# Shaping a minibinder against peptide deformylase

The target is peptide deformylase from an unclassified Chloroflexota bacterium, an enzyme that removes the formyl group from newly made proteins. The site is mostly loops, with some helix and strand, and mixes hydrophobic side chains with histidines and arginines.

Target sequence: MAIRQIGDPVLHAPAKRPTLPKAELEALVARMFASMVAAQGIGIAAPQVGVALRIAIMDVDEAGIVAIDPRIEWTSDELEDTSEGCLSVRGFYGMLQRPAAARLVALDLNARRFTLEGDELGAQCMLHETDHLSGTLYVQHLRSREDLRSVDPDETEEVTA

Starting binder, 69 residues: RKIKKISIFVFEVKSEDGKPPFLLVVFKVYFEDGSVKLNLEFIDEEEFDGLEERIEELLREFLKEVEKQ

Computed backbone of the complex, before any changes:
């Protein structure tokens, strides 16, 4: 499945709260998961597979967390430097500054509310994926041109979402 | 590889307090075989007066690199 790349309109506009039946949500999530795994990502948002819905998968440490209509409820005042890649900005990674910790509230596939808290890569993934649902890519948070790097063909990007 | 289409996108990167804005320029090259290649460039505020010329220059440089591959 083709991952949509920067410039595709679906990536640059706010996504909508899903109203799909559970079976359709499950089918979409399966497609998203397959696309994420094939591209070796640790997260993916529905706009990246061409669907303008507020759905994300966060797979840090293979957690496979599916979040329906996720919202960032809280972020720390403390910031940390991150190194981020995105499946929709192929061939690049960037150095950003993000909150060191975050709390996310979402629905699961059974429409039950849950909260996810994290720091380090967990917080980074939550913020990265929820940005996609607002039409924001990480490159829009860069502080300078020197913070955007191209990926050496022989180099492995540690985290990509 | 034969080029099918080139798309150019320009995004303003929001400045924080006291920081000047800059532009993110994306060159998106579509090839006849269905593959896509990206190049991302930044244009600082001091270059805004010649923006069109600067974008054309950057595109020309990128296309030279594409042809080497």
């Amino acid at each position: 499945m083709a991952i949509r790349q920067i410039g595709d309109p679906v990536l640059h506009a706010p996504a909508k709260r899903p109203t799909l039946p559970k079976a359709e949500l499950e089918a979409l999530v399966a497609r998203m998961f397959a696309s994420m795994v094939a591209a070796q990502g640790i997260g993916i948002a529905a706009p990246q597979v061409g669907v303008a819905l507020r759905i994300a998968i966060m797979d840090v440490d293979e957690a496979g967390i599916v979040a329906i209509d996720p919202r960032i409820e809280w972020t720390s005042d403390e910031l940390e430097d991150t190194s981020e890649g995105c499946l929709s900005v192929r061939g690049f990674y960037g150095m950003l500054q993000r909150p060191a910790a975050a709390r996310l509230v979402a629905l699961d596939l059974n429409a039950r509310r849950f909260t996810l808290e994290g720091d380090e890569l967990g917080a980074q993934c939550m913020l990265h994926e929820t940005d996609h649902l607002s039409g924001t890519l990480y490159v829009q948070h860069l502080r300078s041109r020197e913070d955007l790097r191209s990926v050496d063909p022989d180099e492995t990007e540690e985290v990509t979402a | 590889r034969k080029i099918k289409k080139i798309s150019i996108f320009v995004f303003e990167v929001k400045s924080e307090d006291g920081k000047p804005p800059f532009l993110l320029v994306v060159f998106k090259v579509y090839f006849e075989d269905g593959s896509v290649k990206l190049n991302l460039e930044f244009i600082d505020e001091e270059e805004f007066d010649g923006l069109e010329e600067r974008i054309e220059e950057l595109l020309r440089e990128f296309l030279k690199e594409v042809e080497k591959q």

Every structure and binding effect here is computed with a model, and none is measured. Each step makes substitutions in the incumbent, the best design so far, and they carry forward only if the variant ranks higher.

## The binder's three strands

Q: What is the verdict on F42→E/E47→Q?

A: Detrimental, by prediction. Binder F42, on strand 3, rests against target L142, R145 and L148, while loop residue E47 has no steady partner. The variant has no reliable pose, plausibly because a carboxylate suits those leucines poorly.

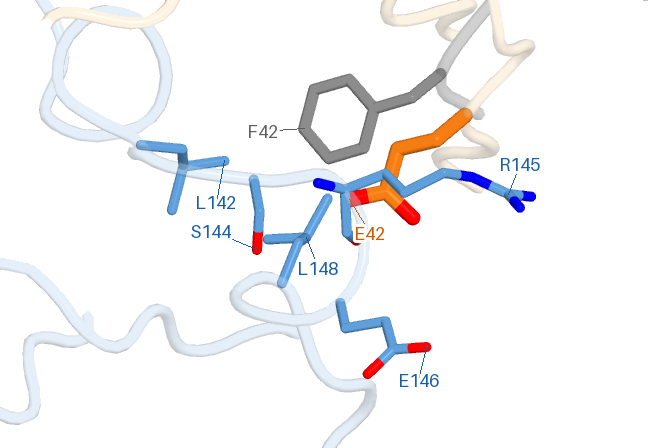
F42→E beside target L142, R145 and L148, with the old side chain gray, the new one orange and target residues blue. Dashes in these pictures mark polar contacts in a single prediction; the text goes by what most predictions agree on, which may be fewer bonds.

Q: Is F9→Y/L24→D positive, negative or null for predicted affinity?

A: Negative, most likely. Binder F9, on strand 1, covers target G7, and L24, on strand 2, meets target V139. The variant cannot be placed confidently. Burying aspartate is costly, though the new hydroxyl could also matter.

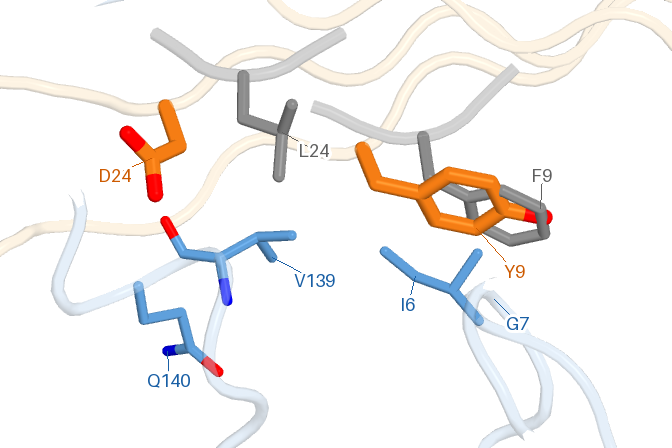
F9→Y/L24→D near target I6, G7, V139 and Q140.

Q: Quick question: does F22→Q/K28→M make the binder bind better?

A: No, predicted binding is far worse. The binder's loop residue F22 lies against target S144, and K28, on strand 2, hydrogen-bonds to the backbone of target Q5 and I6. Methionine cannot donate those bonds, which may help explain why no convincing pose emerges.

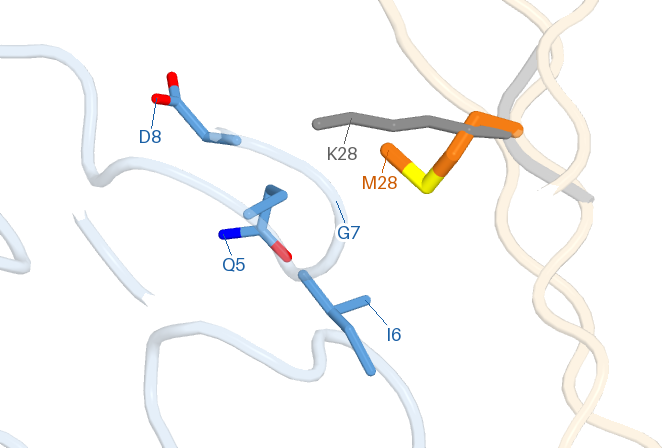
K28→M laid onto the earlier pose, near target Q5 and I6.

Q: Does F9→M/F42→E render the binder less effective?

A: Yes, far less in the model, and its placement becomes uncertain. The rings that met target G7 and L142 are both gone, so packing probably suffers in separate patches at once.

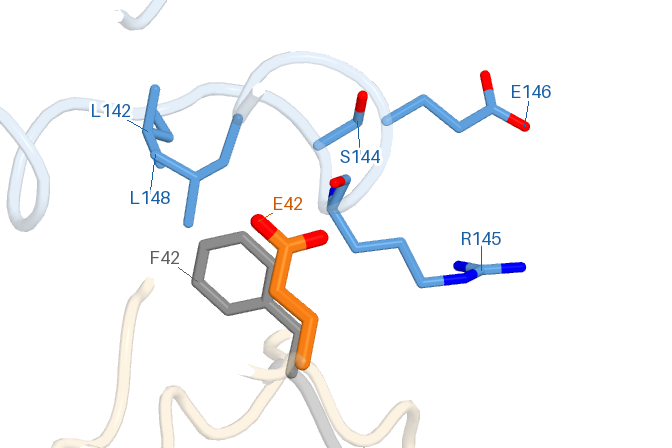
F42→E with target L142, S144, R145 and L148.

Q: Your verdict on L40→K/F42→W?

A: Strongly detrimental, by prediction. Binder L40, on strand 3, sits among target V89, F92 and L148. Lysine brings charge to that oily patch, and tryptophan may crowd the neighboring one. Either could account for the lack of a dependable pose.

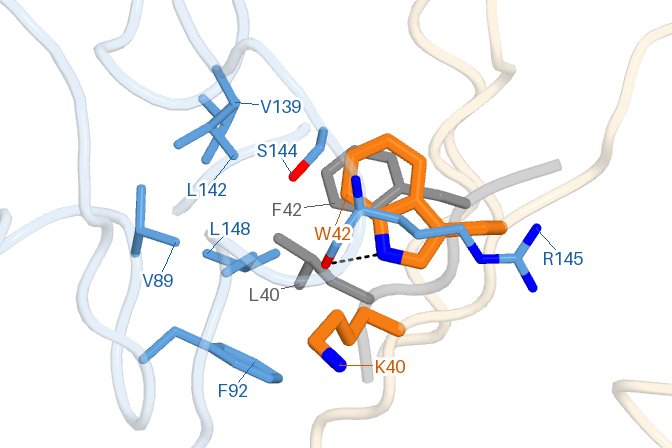
L40→K/F42→W among target V89, F92, L142 and L148.

Q: How would you rate F9→L/K14→P for affinity?

A: Negative, the model suggests, with no clear docking. Leucine replaces the flat ring over target G7. Binder K14 has no steady contact to lose, but proline could distort its loop.

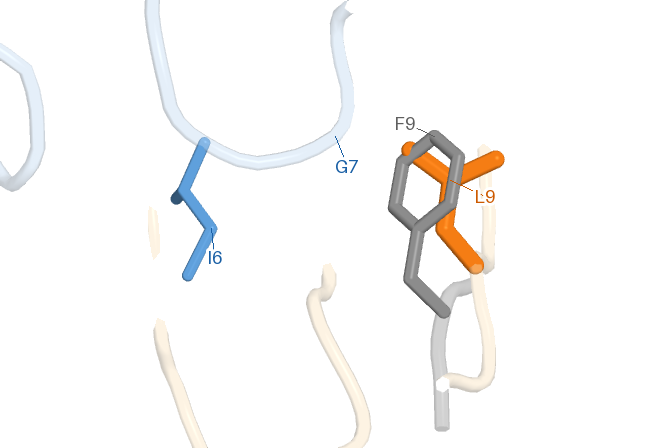
F9→L beside target I6 and G7.

Q: Does K14→S/F42→I improve binding?

A: No, predicted binding stays about the same. Binder position 14 remains unengaged. I42 gives up target L142 but keeps the packing against R145 and L148 and the backbone hydrogen bond to R145, so a ring seems optional here.

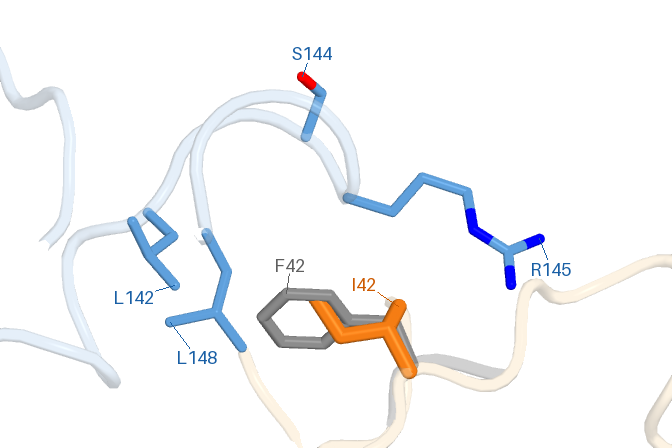
F42→I near target L142, R145 and L148.

Q: Is the binder less effective with F22→Y/V26→E/E47→A?

A: Yes, predicted binding falls sharply, and no trustworthy pose remains. Binder V26, on strand 2, touches target I6, a poor partner for a charge. That is a likely cause, though the changes at F22, beside target S144, and at the unengaged E47 cannot be excluded.

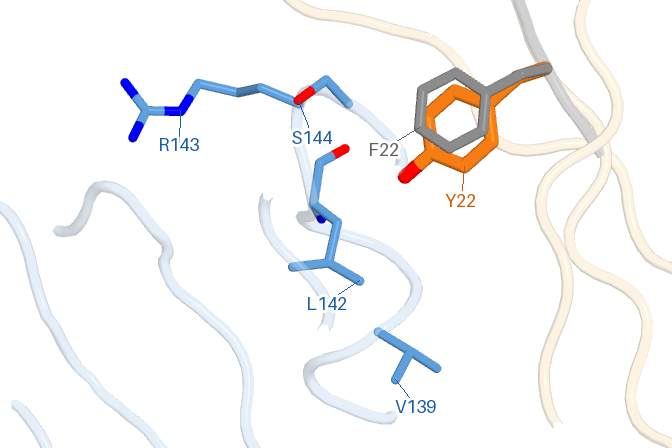
F22→Y laid onto the earlier pose, near target R143 and S144.

Q: What verdict does F9→L/L38→T earn?

A: Detrimental in the model, with the pose unresolved. Binder L38, on strand 3, spans target I6, V89 and R90. Shorter, polar threonine probably fills that space poorly, and the ring over target G7 is lost too.

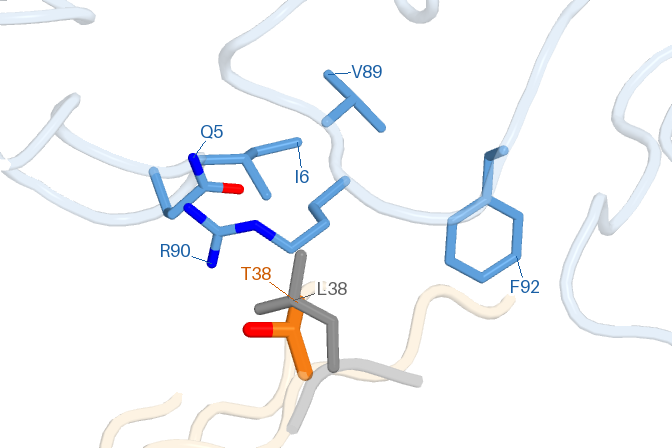
L38→T among target I6, V89 and R90.

Q: Positive, negative or null for F42→L/E47→N?

A: Null for predicted affinity, most likely. Like isoleucine, binder L42 keeps target R145 and L148 but not L142, while position 47 stays free. The salt bridge from binder D44 to target R145 disappears without evident net cost.

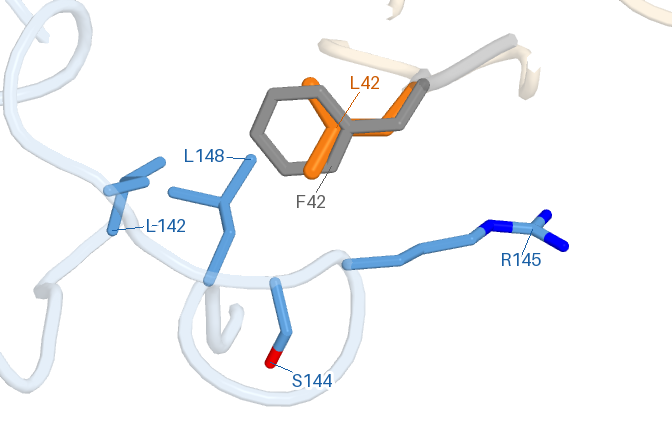
F42→L beside target L142, R145 and L148.

Q: Does F9→L/L40→V/E47→K help the binder bind?

A: No, it is predicted to bind far worse, without a credible pose. Valine may fall short of target V89, F92 and L148, which leucine reaches. The lost ring at binder position 9 and the charge reversal at 47 prevent assigning blame.

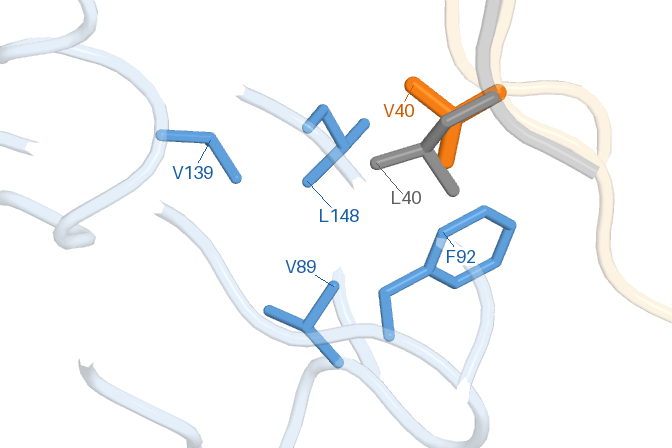
L40→V facing target V89, F92, V139 and L148.

## Strand 1, the adjoining loop and strand 2

Q: Does F11→H/K14→S leave the binder less effective?

A: Yes, by prediction, and its docking is uncertain. Binder F11, on strand 1, leans on target I6 and H12. Because K14→S also appears in a neutral step, suspicion falls on the smaller, more polar histidine.

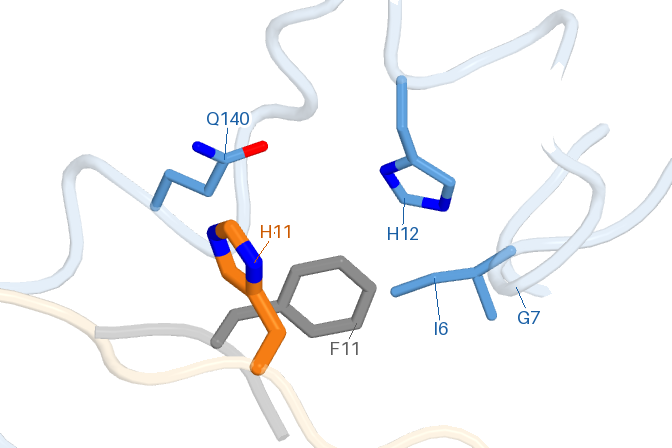
F11→H near target I6, H12 and Q140.

Q: And the verdict on K5→G/F22→N?

A: Beneficial in the model, so this becomes the incumbent. Binder position 5, on strand 1, has no steady contact before or after. N22 only grazes target R143, where F22 pressed against S144; binder F42 picks up S144 and releases L148. These contacts do not readily explain the gain.

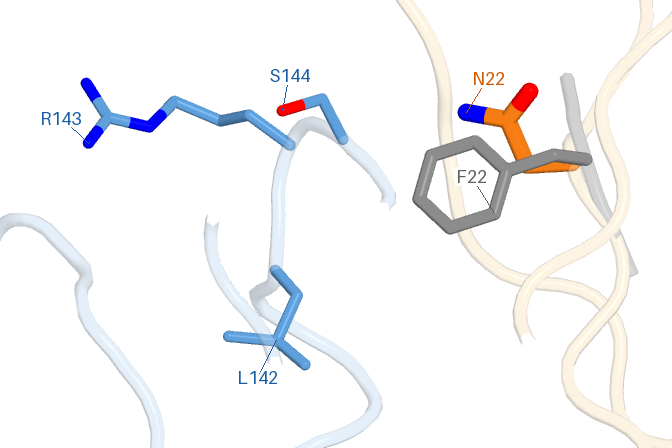
F22→N beside target L142, R143 and S144.

Q: How does V26→I/D44→N rate for affinity?

A: Strongly negative, the model predicts, with no secure pose. Isoleucine may crowd target I6, and asparagine cannot keep binder D44's salt bridge to target R145. That bridge seems dispensable in an earlier step, which tentatively points to crowding.

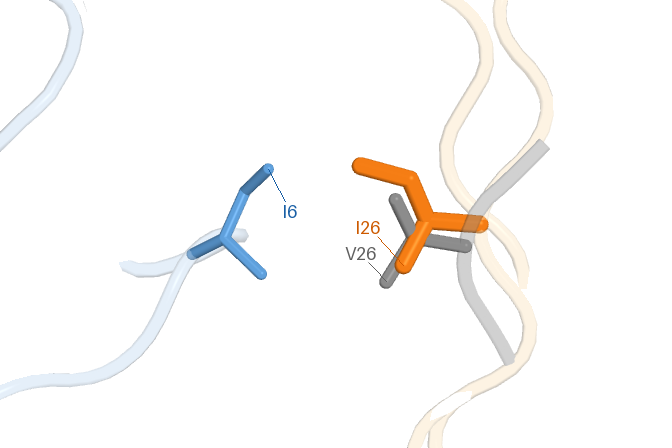
V26→I next to target I6.

Q: Quickly, does F11→Y/E16→Y give better binding?

A: No, predicted binding is about unchanged. The pose shifts: binder Y11 hydrogen-bonds to target H12, and loop position 16, previously free, meets target L79, R98, P99 and H141. Binder K14's backbone bonds to target Q140 and H141, and binder D17 pairs with target R143. Losing contacts to target Q5 and R90 may offset these gains.

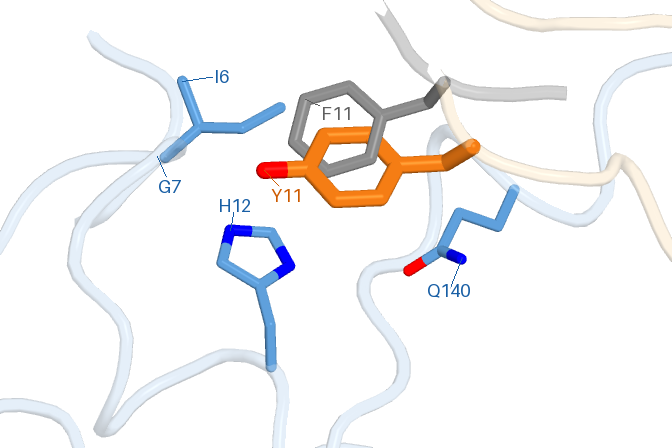
F11→Y with target I6, H12 and Q140.

Q: Does K28→S/E47→I make the binder less effective?

A: Yes, predicted binding weakens. Serine merely brushes target I6, losing lysine's bonds to the Q5 and I6 backbone. In this incumbent, binder E47 forms a salt bridge with target R145, which isoleucine removes. Either loss could matter, despite binder F42 regaining target L148.

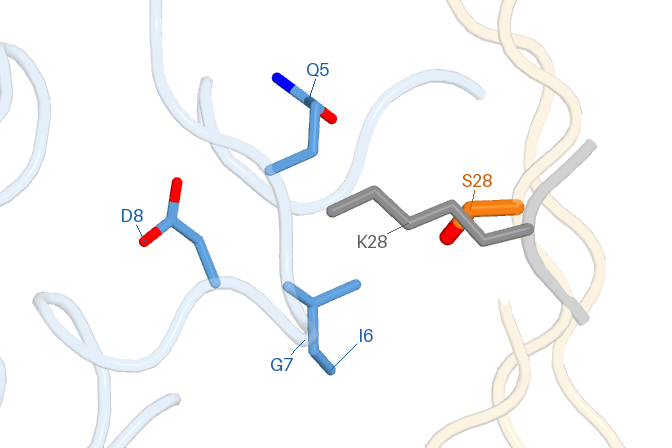
K28→S near target Q5 and I6.

Q: What is your verdict on V13→T/E16→Y?

A: Strongly beneficial, by prediction, and it becomes the incumbent. In a shifted pose, binder loop position 13 loosens its packing on target Q140, while Y16 gains target Q97 and H141. Binder K14's backbone again bonds to target Q140 and H141, binder F11 moves from target I6 to Q140, and bonds to target Q5 and R90 go. Since F11→Y/E16→Y is neutral, any benefit from Y16 apparently depends on its companions.

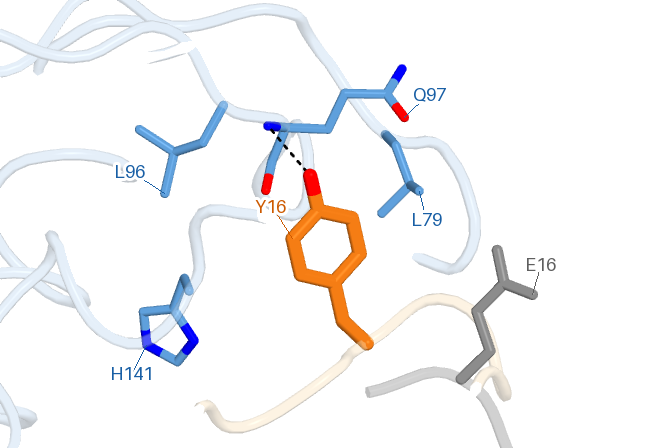
E16→Y near target Q97 and H141, with the old binder laid onto the new pose.

Q: Would you rate F11→Y/S15→A/D44→E positive, negative or null?

A: Positive for predicted affinity, most likely, and all three are kept. Binder Y11 gives up target Q140 but adds a hydrogen bond to its packing on H12. Binder loop positions 15 and 44 lose faint contacts with target R143, which Y16 now meets instead of H141. Binder K14 trades its bond to target H141 for packing on H141 and T136. No single substitution can claim the gain.

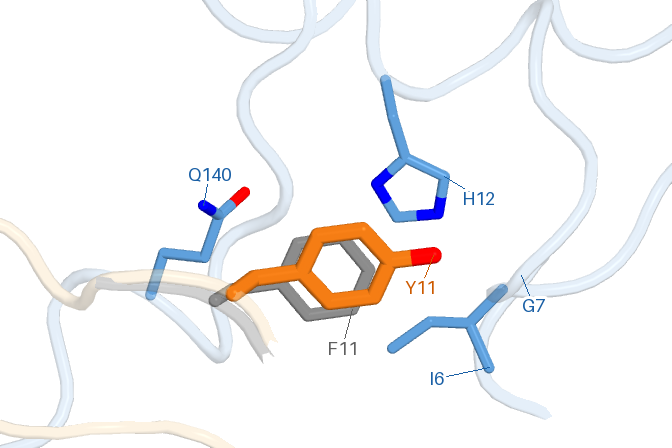
F11→Y beside target I6, G7, H12 and Q140.

## The interface as a whole

The best design carries K5→G/F11→Y/V13→T/S15→A/E16→Y/F22→N/D44→E. It ranks far above the start, with a confidently predicted interface.

Final sequence: RKIKGISIFVYETKAYDGKPPNLLVVFKVYFEDGSVKLNLEFIEEEEFDGLEERIEELLREFLKEVEKQ

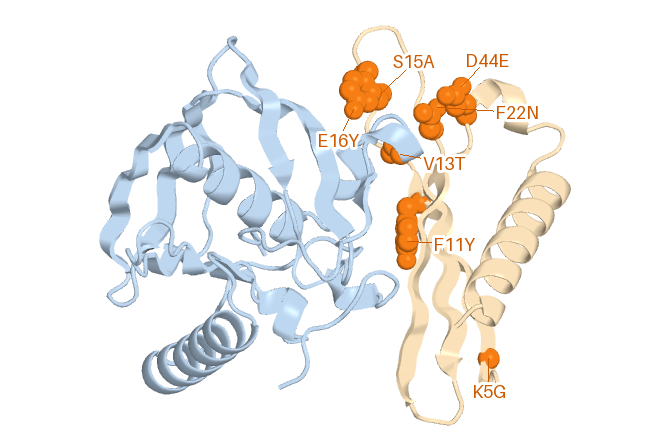
The final complex, with the target pale blue, the binder pale orange and side chains that differ from the start as orange spheres.

The predictions favor a hydrophobic strand face: binder F9 over target G7, L24 against V139, V26 against I6, and L38 and L40 on the target's V89 and F92. Binder position 42, beside target R145, appears to accept phenylalanine, leucine or isoleucine.

Around that face, they favor well-placed hydrogen bonds. Binder K28 reaches the backbone of target I6, Y11 reaches H12, and N22 reaches the backbone of R143. In the binder's loop, T13 rests on target Q140, Y16 lies against R143, and K14 bonds to T136 and pairs backbone to backbone with Q140.

They disfavor charge at binder positions 24, 26, 40 and 42, replacing F9 or K28, histidine at 11, shorter residues at 38 and 40, and extra bulk at 26 or 42. Because every step combines substitutions, each of these preferences remains an inference.